# Fitting a nanobody to a bacterial cold-shock protein

A phenylalanine juts from a short helix of this bacterial cold-shock protein, beside a sheet of aromatic side chains fringed by lysines and arginines. That surface was the target for a 126-residue nanobody.

Target sequence: MSKEQGVVKWFNDAKGFGFIQRETGEDVFVHFRAIQGEGYRSLKEGQAVEFVVTTGDKGLQAEEVTKL

Starting nanobody: QVQLVESGGGLVQPGGSLRLSCVASGFTFSTYDIVTYGWFRQAPGKEREGLSRITADDDGVTSYSDSVKGRFTISRDNAKNTVYLQMNSLKPEDTAVYYCARIRIRYGEPESYDYWGQGTQVTVSS

The predicted pose of the binder on its target:
């Protein structure tokens, strides 16, 4: 299991999800439940993050998302 | 047809408490969907503000805006398809129409399907 770094492409605070732009490959889905840490689990466009990509039936998603 | 009905609003004095309820019906589940319930409010002349959200799965992951953190608590009872917002230490600036929403997201897709209640008025005044 390898961790990647990327930049948040967009994140909708009210709905709690968005996408992370990877250095290579397709953008990856992120839900607020995957964001590490306490308090308000949210991201901002342009935020640098570290994460793990998992492959499911419907495509790629980010897990263990940490703000850098 | 998905329906959300809020209740529990009313008039309360500053420093008081209210508990809002939101009953959801008419929905179906999919193993690929992420469902989140949220509470929002809108005061006259202002934009709608997101307050709190909770995932509908067994984990029940919550998130709160800075404006209500520490004063409001979201919870749910999946057996009753009901979401609650416990509001403590109410202030006049909390006066607004409060809405619940059910947000359905499919993994890996940018689209969401949102359903909203009609709202319940909360007025904090002497």
């Amino acid at each position: 299991m390898s961790k990647e770094q990327g930049v948040v492409k967009w994140f909708n605070d009210a709905k709690g999800f968005g996408f992370i732009q990877r250095e290579t490959g397709e953008d990856v889905f992120v839900h607020f439940r995957a964001i590490q840490g306490e308090g308000y689990r949210s991201l901002k466009e342009g935020q640098a993050v570290e994460f793990v990509v998992t492959t499911g039936d419907k495509g790629l998603q980010a897990e263990e998302v940490t703000k850098l | 047809q998905v329906q959300l009905v809020e209740s529990g609003g009313g008039l309360v004095q500053p420093g008081g408490s209210l508990r809002l309820s939101c009953v959801a019906s008419g929905f179906t589940f999919s193993t690929y969907d992420i469902v989140t319930y949220g509470w929002f409010r809108q005061a006259p002349g202002k934009e709608r503000e997101g307050l709190s959200r909770i995932t509908a799965d067994d984990d029940g992951v919550t998130s709160y805006s800075d404006s209500v953190k520490g004063r409001f608590t979201i919870s749910r009872d999946n057996a009753k398809n009901t979401v609650y917002l416990q509001m403590n230490s109410l202030k006049p600036e909390d006066t607004a129409v409060y809405y619940c929403a059910r947000i359905r997201i499919r993994y890996g897709e940018p689209e969401s399907y949102d359903y909203w209640g009609q709202g319940t008025q909360v007025t904090v005044s002497s």

All structures and effects on binding were computed, and none was tested experimentally. Numbering runs sequentially along each chain rather than following an antibody scheme. Each trial made swaps in the current lead, the best design up to that point.

## 1. R53T/G108W

Binder Arg53, in CDR2, hydrogen-bonded to target Tyr40 and the backbones of Asp13 and Arg41, and lay against Phe32. Gly108, in CDR3, grazed target Phe19 and Phe29.

R53T/G108W was flagged for a large predicted affinity loss. The variant could not be placed reliably, so its contacts were unknown. Threonine may have been too short to replace arginine, though the added tryptophan could also have interfered.

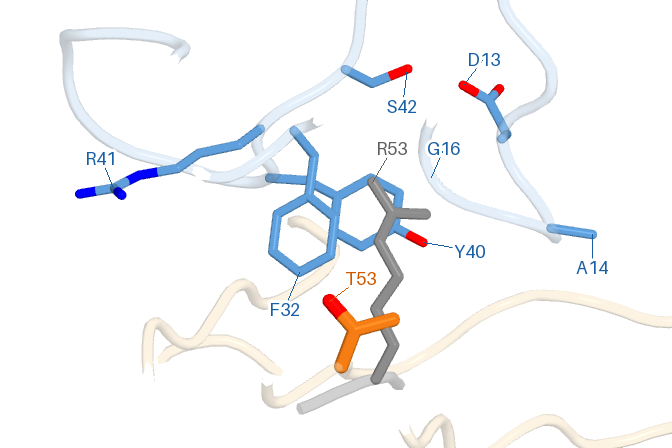
R53T near target Asp13, Phe32, Tyr40 and Arg41, with the old side chain gray, the new one orange and target residues blue. These views use one predicted model apiece and draw its polar contacts as dashes; the text goes by what most predictions agree on, which may be fewer bonds.

## 2. D59Y/I105R

Asp59, in CDR2, formed a salt bridge with target Arg33, while Ile105, in CDR3, rested on target Phe17 and Phe29.

On this target, D59Y/I105R was a predicted impairment. No dependable pose emerged. Removing an ion pair and putting a charge on an aromatic patch were both plausible costs.

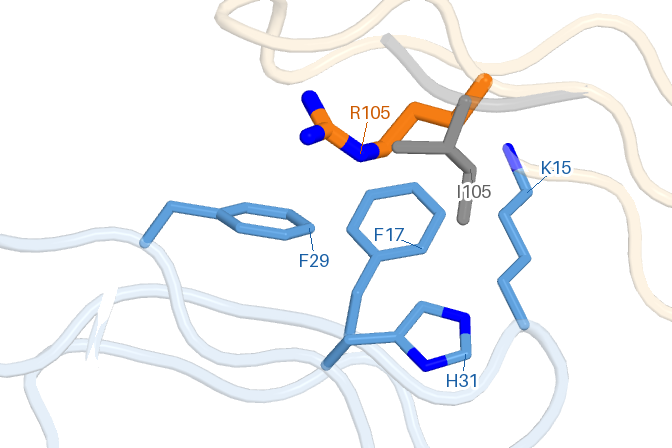
I105R beside target Lys15, Phe17, Phe29 and His31.

## 3. R53D/D57Y

Both swaps fell in CDR2, where Arg53 bridged the target's Asp13 and Arg41 backbones and Asp57 paired with target Arg33.

For the R53D/D57Y variant, predicted binding deteriorated sharply, and its placement was uncertain. Aspartate lacks arginine's reach and hydrogen-bond donors, and tyrosine cannot keep a salt bridge, so either might have been responsible.

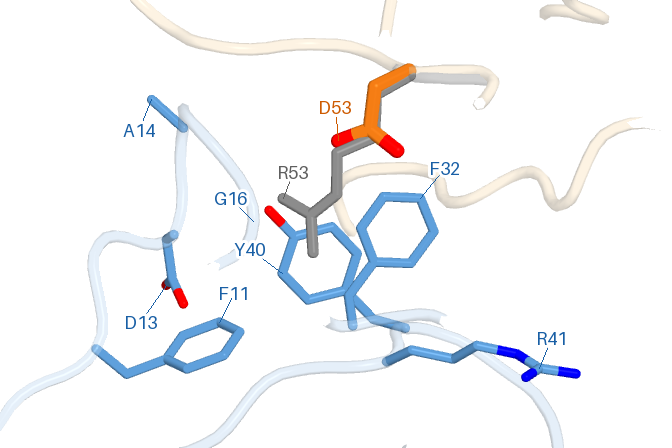
R53D laid onto the earlier design's pose, near target Asp13, Phe32, Tyr40 and Arg41.

## 4. T36D/E109T

Thr36, in CDR1, leaned on target Phe32. Glu109, in CDR3, only brushed target Phe17, Phe19 and Phe29.

With T36D/E109T, modelled binding improved over the current lead, and both swaps were carried forward. Asp36 stayed against target Phe32 and added a hydrogen bond to His31, while Thr109 remained peripheral. Binder Tyr107 gained a bond to the target's Gly59 backbone, although other contacts lapsed, including the salt bridge from binder Asp59. The gain may have come from adding an acid near histidine, removing one near the phenylalanines, or both.

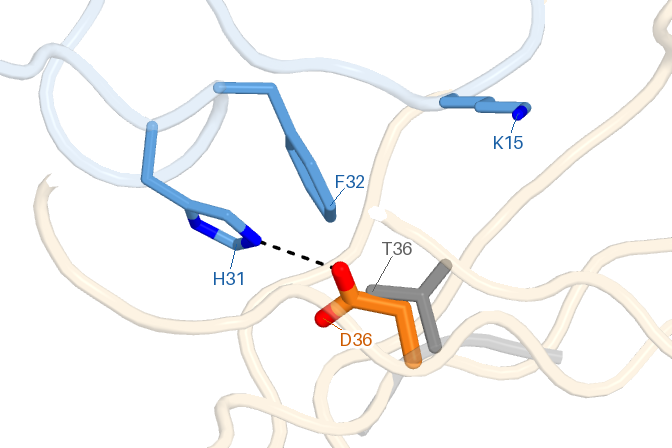
T36D beside target Lys15, His31 and Phe32.

## 5. D36W/T62E

The binder's new Asp36 touched target His31 and Phe32, while Thr62, in CDR2, just reached target Arg41.

D36W/T62E drew a flag for a large computed affinity loss, with no trustworthy pose. Tryptophan may have overfilled the space that aspartate had occupied, but its effect was not separated from the glutamate's.

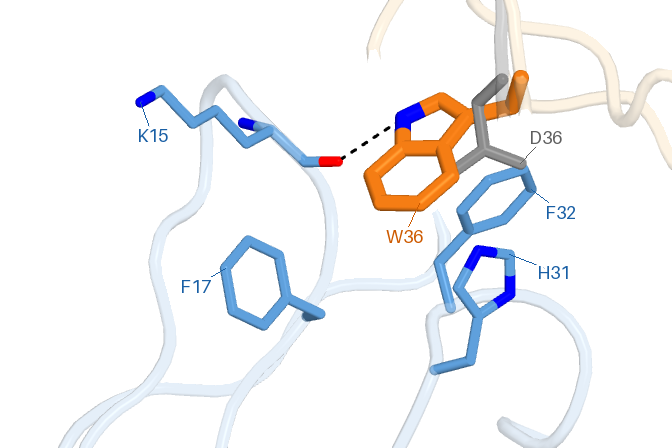
D36W among target Lys15, Phe17, His31 and Phe32.

## 6. D58W/I105L

In the current lead, Asp58 of CDR2 made a salt bridge with target Arg33, and binder Ile105 still spanned target Phe17 and Phe29.

D58W/I105L was a probable impairment in the modelled complex. Trp58 lay against target His31 and Arg33 without the charge pairing, and Leu105 kept Phe17 but lost Phe29. Leucine and isoleucine differ only in branching, which suggested that shape mattered on this patch.

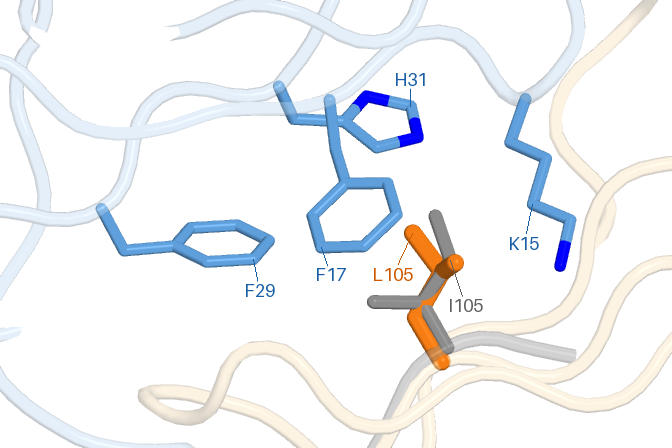
I105L beside target Phe17, Phe29 and His31.

## 7. D58Y/T62D

These CDR2 swaps replaced Asp58, the partner of target Arg33, and Thr62, which skimmed target Arg41.

For D58Y/T62D, binding was expected to deteriorate greatly. No reliable pose was available to explain it. An acid at position 62 apparently could not substitute for the one at 58, and may have carried its own cost.

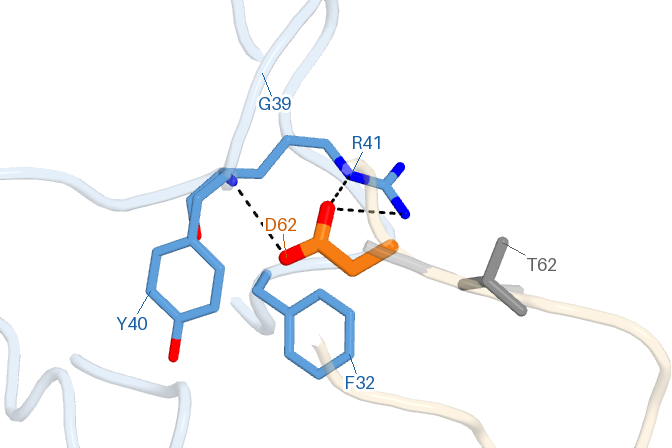
T62D near target Phe32, Gly39, Tyr40 and Arg41.

## 8. D36T/T109Y

Binder Asp36, bonded to target His31, reverted to threonine. Binder Thr109, at the edge of target Phe17 and Phe19, became tyrosine.

With D36T/T109Y, computed binding deteriorated versus the current lead. Thr36 kept target Phe32 but lost the His31 bond, and binder Tyr107 let go of target Gly59. Tyr109 made only glancing contacts, so its ring seemed to offer little in return.

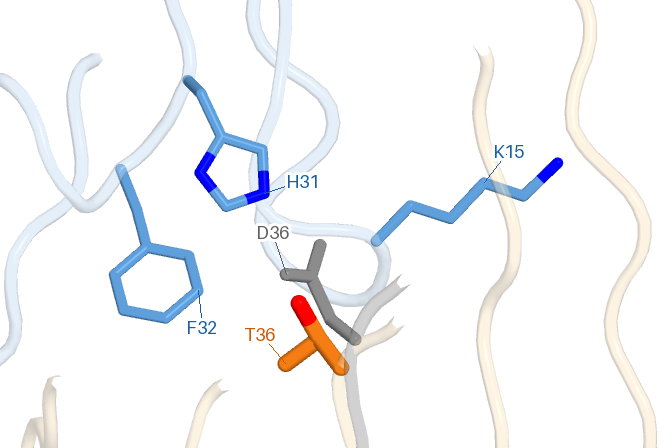
D36T beside target Lys15, His31 and Phe32.

## 9. D36S/E111T

Binder Asp36, against target His31 and Phe32, was swapped together with Glu111, a CDR3 residue with no stable target contact.

D36S/E111T was flagged as making little difference to predicted affinity, and the current lead stayed. Ser36 touched target Phe32 without bonding to His31, while binder Phe40 and Asp59 regained target Ala14 and Arg33, respectively. The histidine bond therefore looked dispensable, or at least open to compensation.

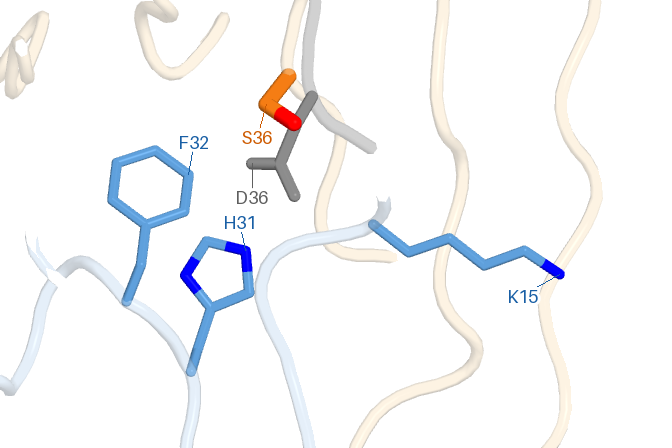
D36S beside target Lys15, His31 and Phe32.

## 10. D33I/I105D

Asp33, in CDR1, lightly touched target Lys58, and binder Ile105 covered target Phe17 and Phe29.

On the target, D33I/I105D was a severe predicted impairment, and no convincing pose was found. Burying a carboxylate against phenylalanines strips away its water without supplying a partner, making I105D the likelier cause, though it was not tested alone.

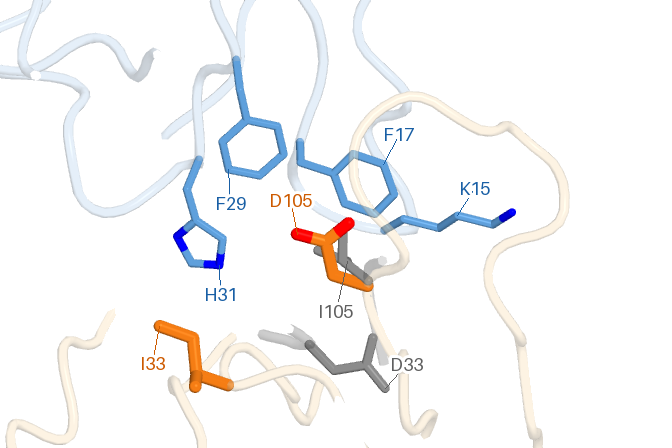
I105D and D33I, with target Lys15, Phe17, Phe29 and His31.

## 11. R53K/Y107P

Binder Arg53 touched target Phe32 and bonded to the Asp13 and Arg41 backbones. Tyr107, in CDR3, lay along target Phe29 and the stretch from Lys58 to Gln61, hydrogen-bonding to Gly59 and Gln61.

For R53K/Y107P, predicted binding improved, and the variant became the current lead. Lys53 kept the bond to target Asp13 and settled against Lys15, Gly16 and Phe32. Pro107 retained target Phe29, Lys58 and Gln61 without hydrogen bonds. Binder Phe40 and Asp59 also recovered their contacts. The slimmer lysine may have fitted better, or proline may have stiffened CDR3 usefully.

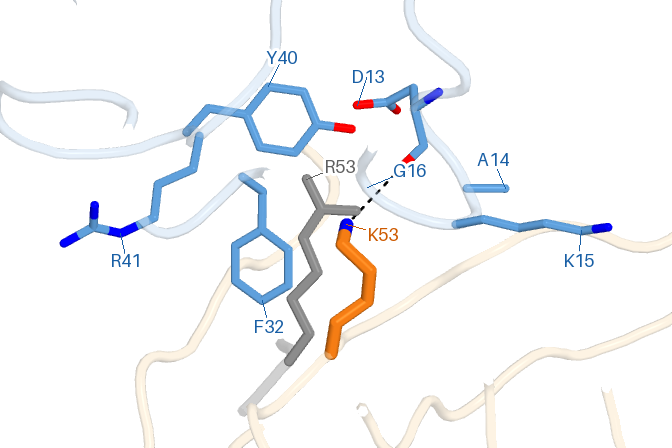
R53K among target Asp13, Lys15, Gly16, Phe32 and Arg41.

## 12. D33L/P110G

Binder Asp33 grazed target Lys58, while Pro110, in CDR3, sat against target Trp10.

With D33L/P110G, modelled binding improved over the current lead, and both swaps were kept. Leu33 remained marginal, Gly110 only skimmed target Trp10, Phe17 and Phe19, and binder Thr31 lost a backbone bond to target Lys58. The contacts did not explain the gain.

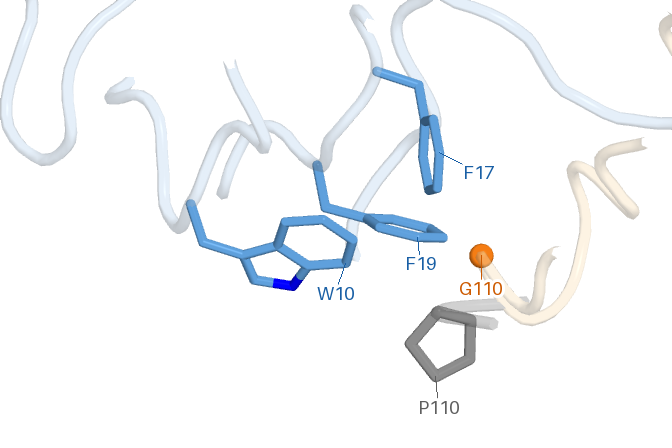
P110G near target Trp10, Phe17 and Phe19.

## 13. P107W/G108W

Binder Pro107 now rested on target Phe29 and Lys58, and its neighbour Gly108 brushed target Phe19.

P107W/G108W was flagged for a steep drop in predicted affinity. Trp107 reached target Phe29, Gly56 and Gln61. Trp108 met target Lys58, which lost its contact with binder Ile34. Both rings found partners, but replacing a proline-glycine pair with such bulk may have strained the loop.

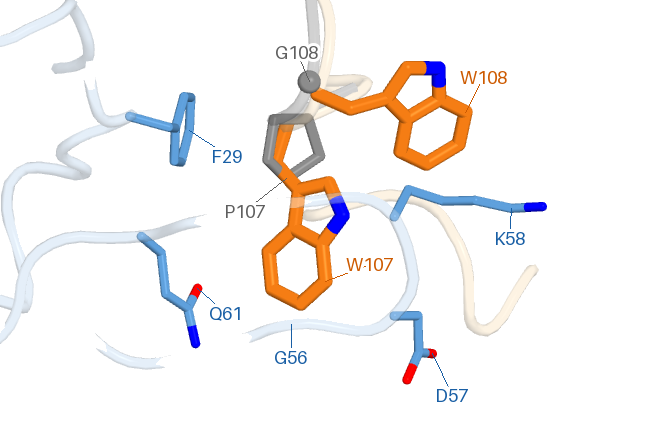
P107W and G108W near target Phe29, Gly56, Lys58 and Gln61.

## 14. L33D/V61L

Binder Leu33 scarcely met target Lys58. Val61, in CDR2, nestled against target Arg33 and Arg41.

L33D/V61L was a computed impairment on the target. Leu61 held only Arg33, while binder Asp33 stayed marginal and Thr31 regained its bond to target Lys58. Valine may have suited the arginine pair better, or the reversion may have undone part of trial 12's gain.

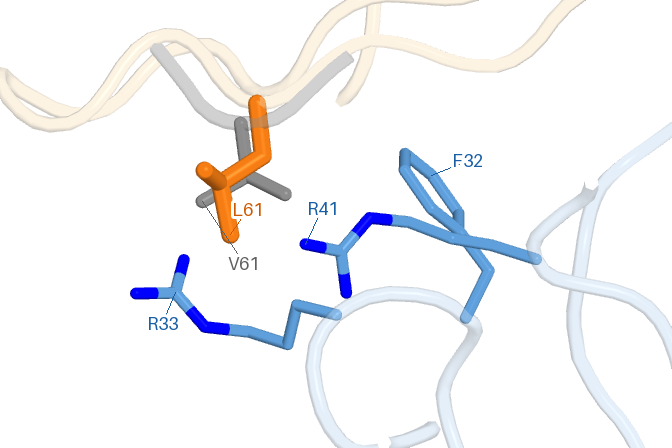
V61L beside target Phe32, Arg33 and Arg41.

## 15. K53R/P107R

Binder Lys53 bonded to the target's Asp13 backbone and touched Lys15, Gly16 and Phe32. Binder Pro107 contacted target Phe29 and Lys58.

For K53R/P107R, binding was predicted to deteriorate. Arg53 added hydrogen bonds to target Tyr40 and Arg41 but left Lys15 and Gly16, while Arg107 kept Phe29 and bonded to Gln61. The new bonds may have been outweighed by lost packing, a looser loop or added charge near target Lys58.

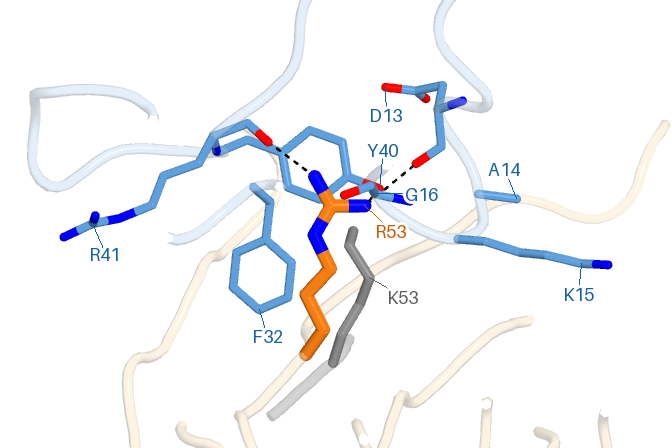
K53R among target Asp13, Lys15, Phe32, Tyr40 and Arg41.

## 16. D36T/P107R

The swaps replaced binder Asp36, on target His31 and Phe32, and binder Pro107, on target Phe29 and Lys58.

With D36T/P107R, modelled binding fell far below the current lead. Arg107 made only faint contacts, and binder Ile34 and Ser112 lost target Lys58 and Phe17, respectively. Thr36 kept the His31 bond this time, so any cost at that position presumably lay elsewhere.

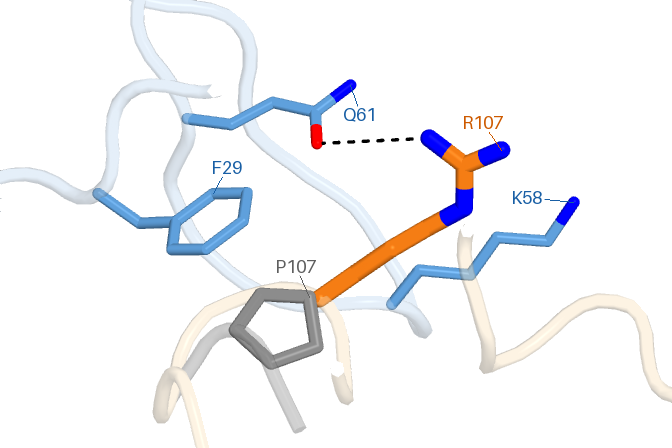
P107R near target Phe29, Lys58 and Gln61.

## 17. Y32N/D58E

Tyr32, in CDR1, brushed target Asp57 and Lys58. The binder's Asp58 paired with target Arg33.

Y32N/D58E was flagged as roughly neutral for predicted affinity and was not adopted. Asn32 still grazed target Lys58, and Glu58 made no lasting contact. The lost salt bridge may have been tolerated because the loop kept its negative charge, including neighbouring Asp57 and Asp59.

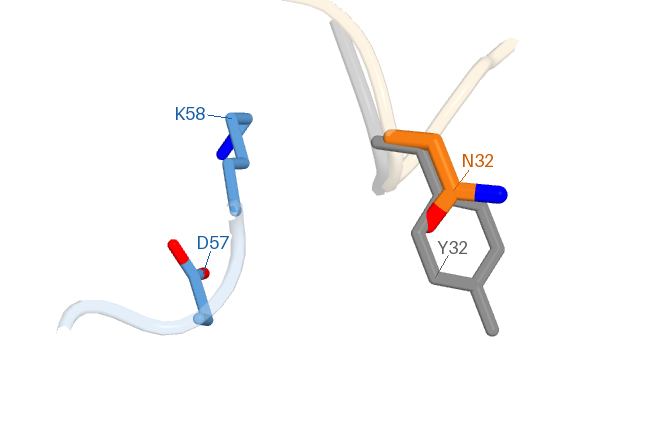
Y32N near target Asp57 and Lys58.

## 18. I34S/S112H

Ile34, in CDR1, pressed against target Phe29, His31 and Lys58. Ser112, in CDR3, hydrogen-bonded to target Lys15 and touched Phe17.

On the target, I34S/S112H was a large predicted impairment. Ser34 retained only a slight touch on His31, whereas His112 preserved serine's contacts. Losing isoleucine's hydrophobic packing seemed the likelier explanation, although histidine's bulk could have contributed.

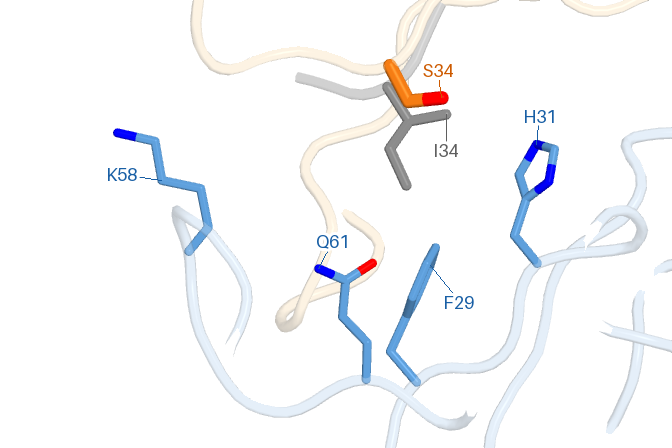
I34S near target Phe29, His31, Lys58 and Gln61.

## 19. D36T/K53R

Two binder residues reverted to their starting identities: Asp36, beside target His31 and Phe32, and Lys53, beside target Asp13, Lys15, Gly16 and Phe32.

For D36T/K53R, computed binding deteriorated greatly. Thr36 kept aspartate's partners, and Arg53 again traded target Lys15 and Gly16 for Tyr40 and Arg41. Framework Ser63 and Asp66 lost packing against target Arg41 and Tyr40, respectively. These shifts hardly explained so large a drop. Since Asp36 and Lys53 both bordered target Phe32, they may have worked best together.

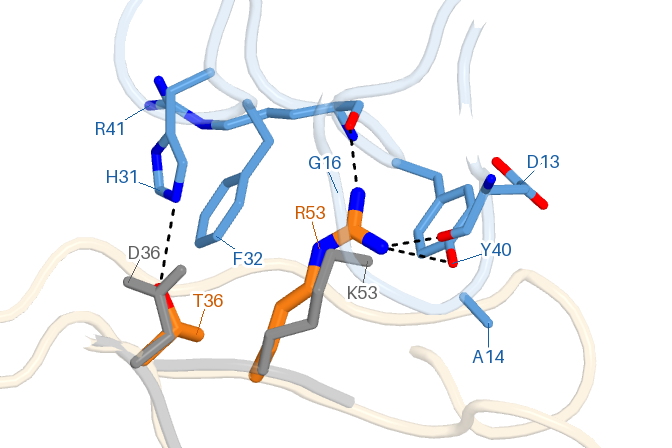
K53R and D36T near target Asp13, His31, Phe32, Tyr40 and Arg41.

## The resulting design

The best design came from trial 12 and carried D33L/T36D/R53K/Y107P/E109T/P110G. Its predicted binding was far better than the starting nanobody's, with moderate confidence in the modelled interface.

Final sequence: QVQLVESGGGLVQPGGSLRLSCVASGFTFSTYLIVDYGWFRQAPGKEREGLSKITADDDGVTSYSDSVKGRFTISRDNAKNTVYLQMNSLKPEDTAVYYCARIRIRPGTGESYDYWGQGTQVTVSS

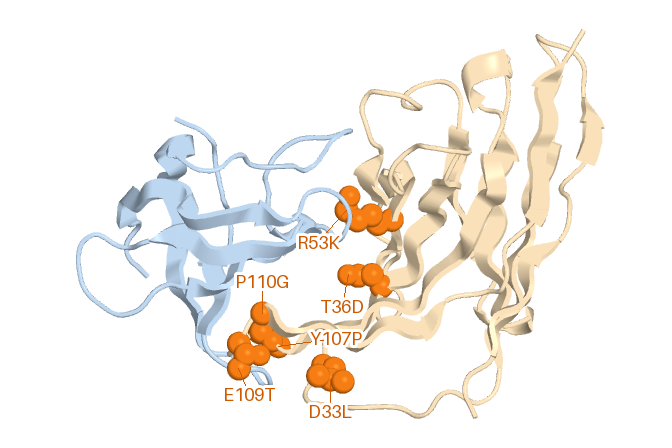
The whole final complex, with the target pale blue, the binder pale orange and side chains that differ from the start as orange spheres.

## What this target wants from a binder

The predictions favored compact hydrophobic side chains over the target's aromatic face: Ile34 on Phe29 and His31, Ile105 on Phe17 and Phe29, and Pro107 on Phe29 and Lys58. Around target Phe32, they favored lysine at binder position 53 and a small polar residue at 36, with aspartate retained and serine apparently tolerated.

On the target's basic rim, the favored design kept an acidic CDR2 loop near Arg33 and valine at 61 against Arg33 and Arg41. Binder Ile103, Ser112 and Asp114 surrounded target Lys15, while framework Phe40, Ser63 and Asp66 extended the interface.

Because swaps came in pairs, these preferences remained inferences. The predictions disfavored variants with a charge or leucine at 105, serine at 34, a short side chain at 53, aromatics in place of the CDR2 acids, arginine at 107, or tryptophan at 36, 107 or 108. They generally favored a close fit over extra bulk or additional hydrogen bonds.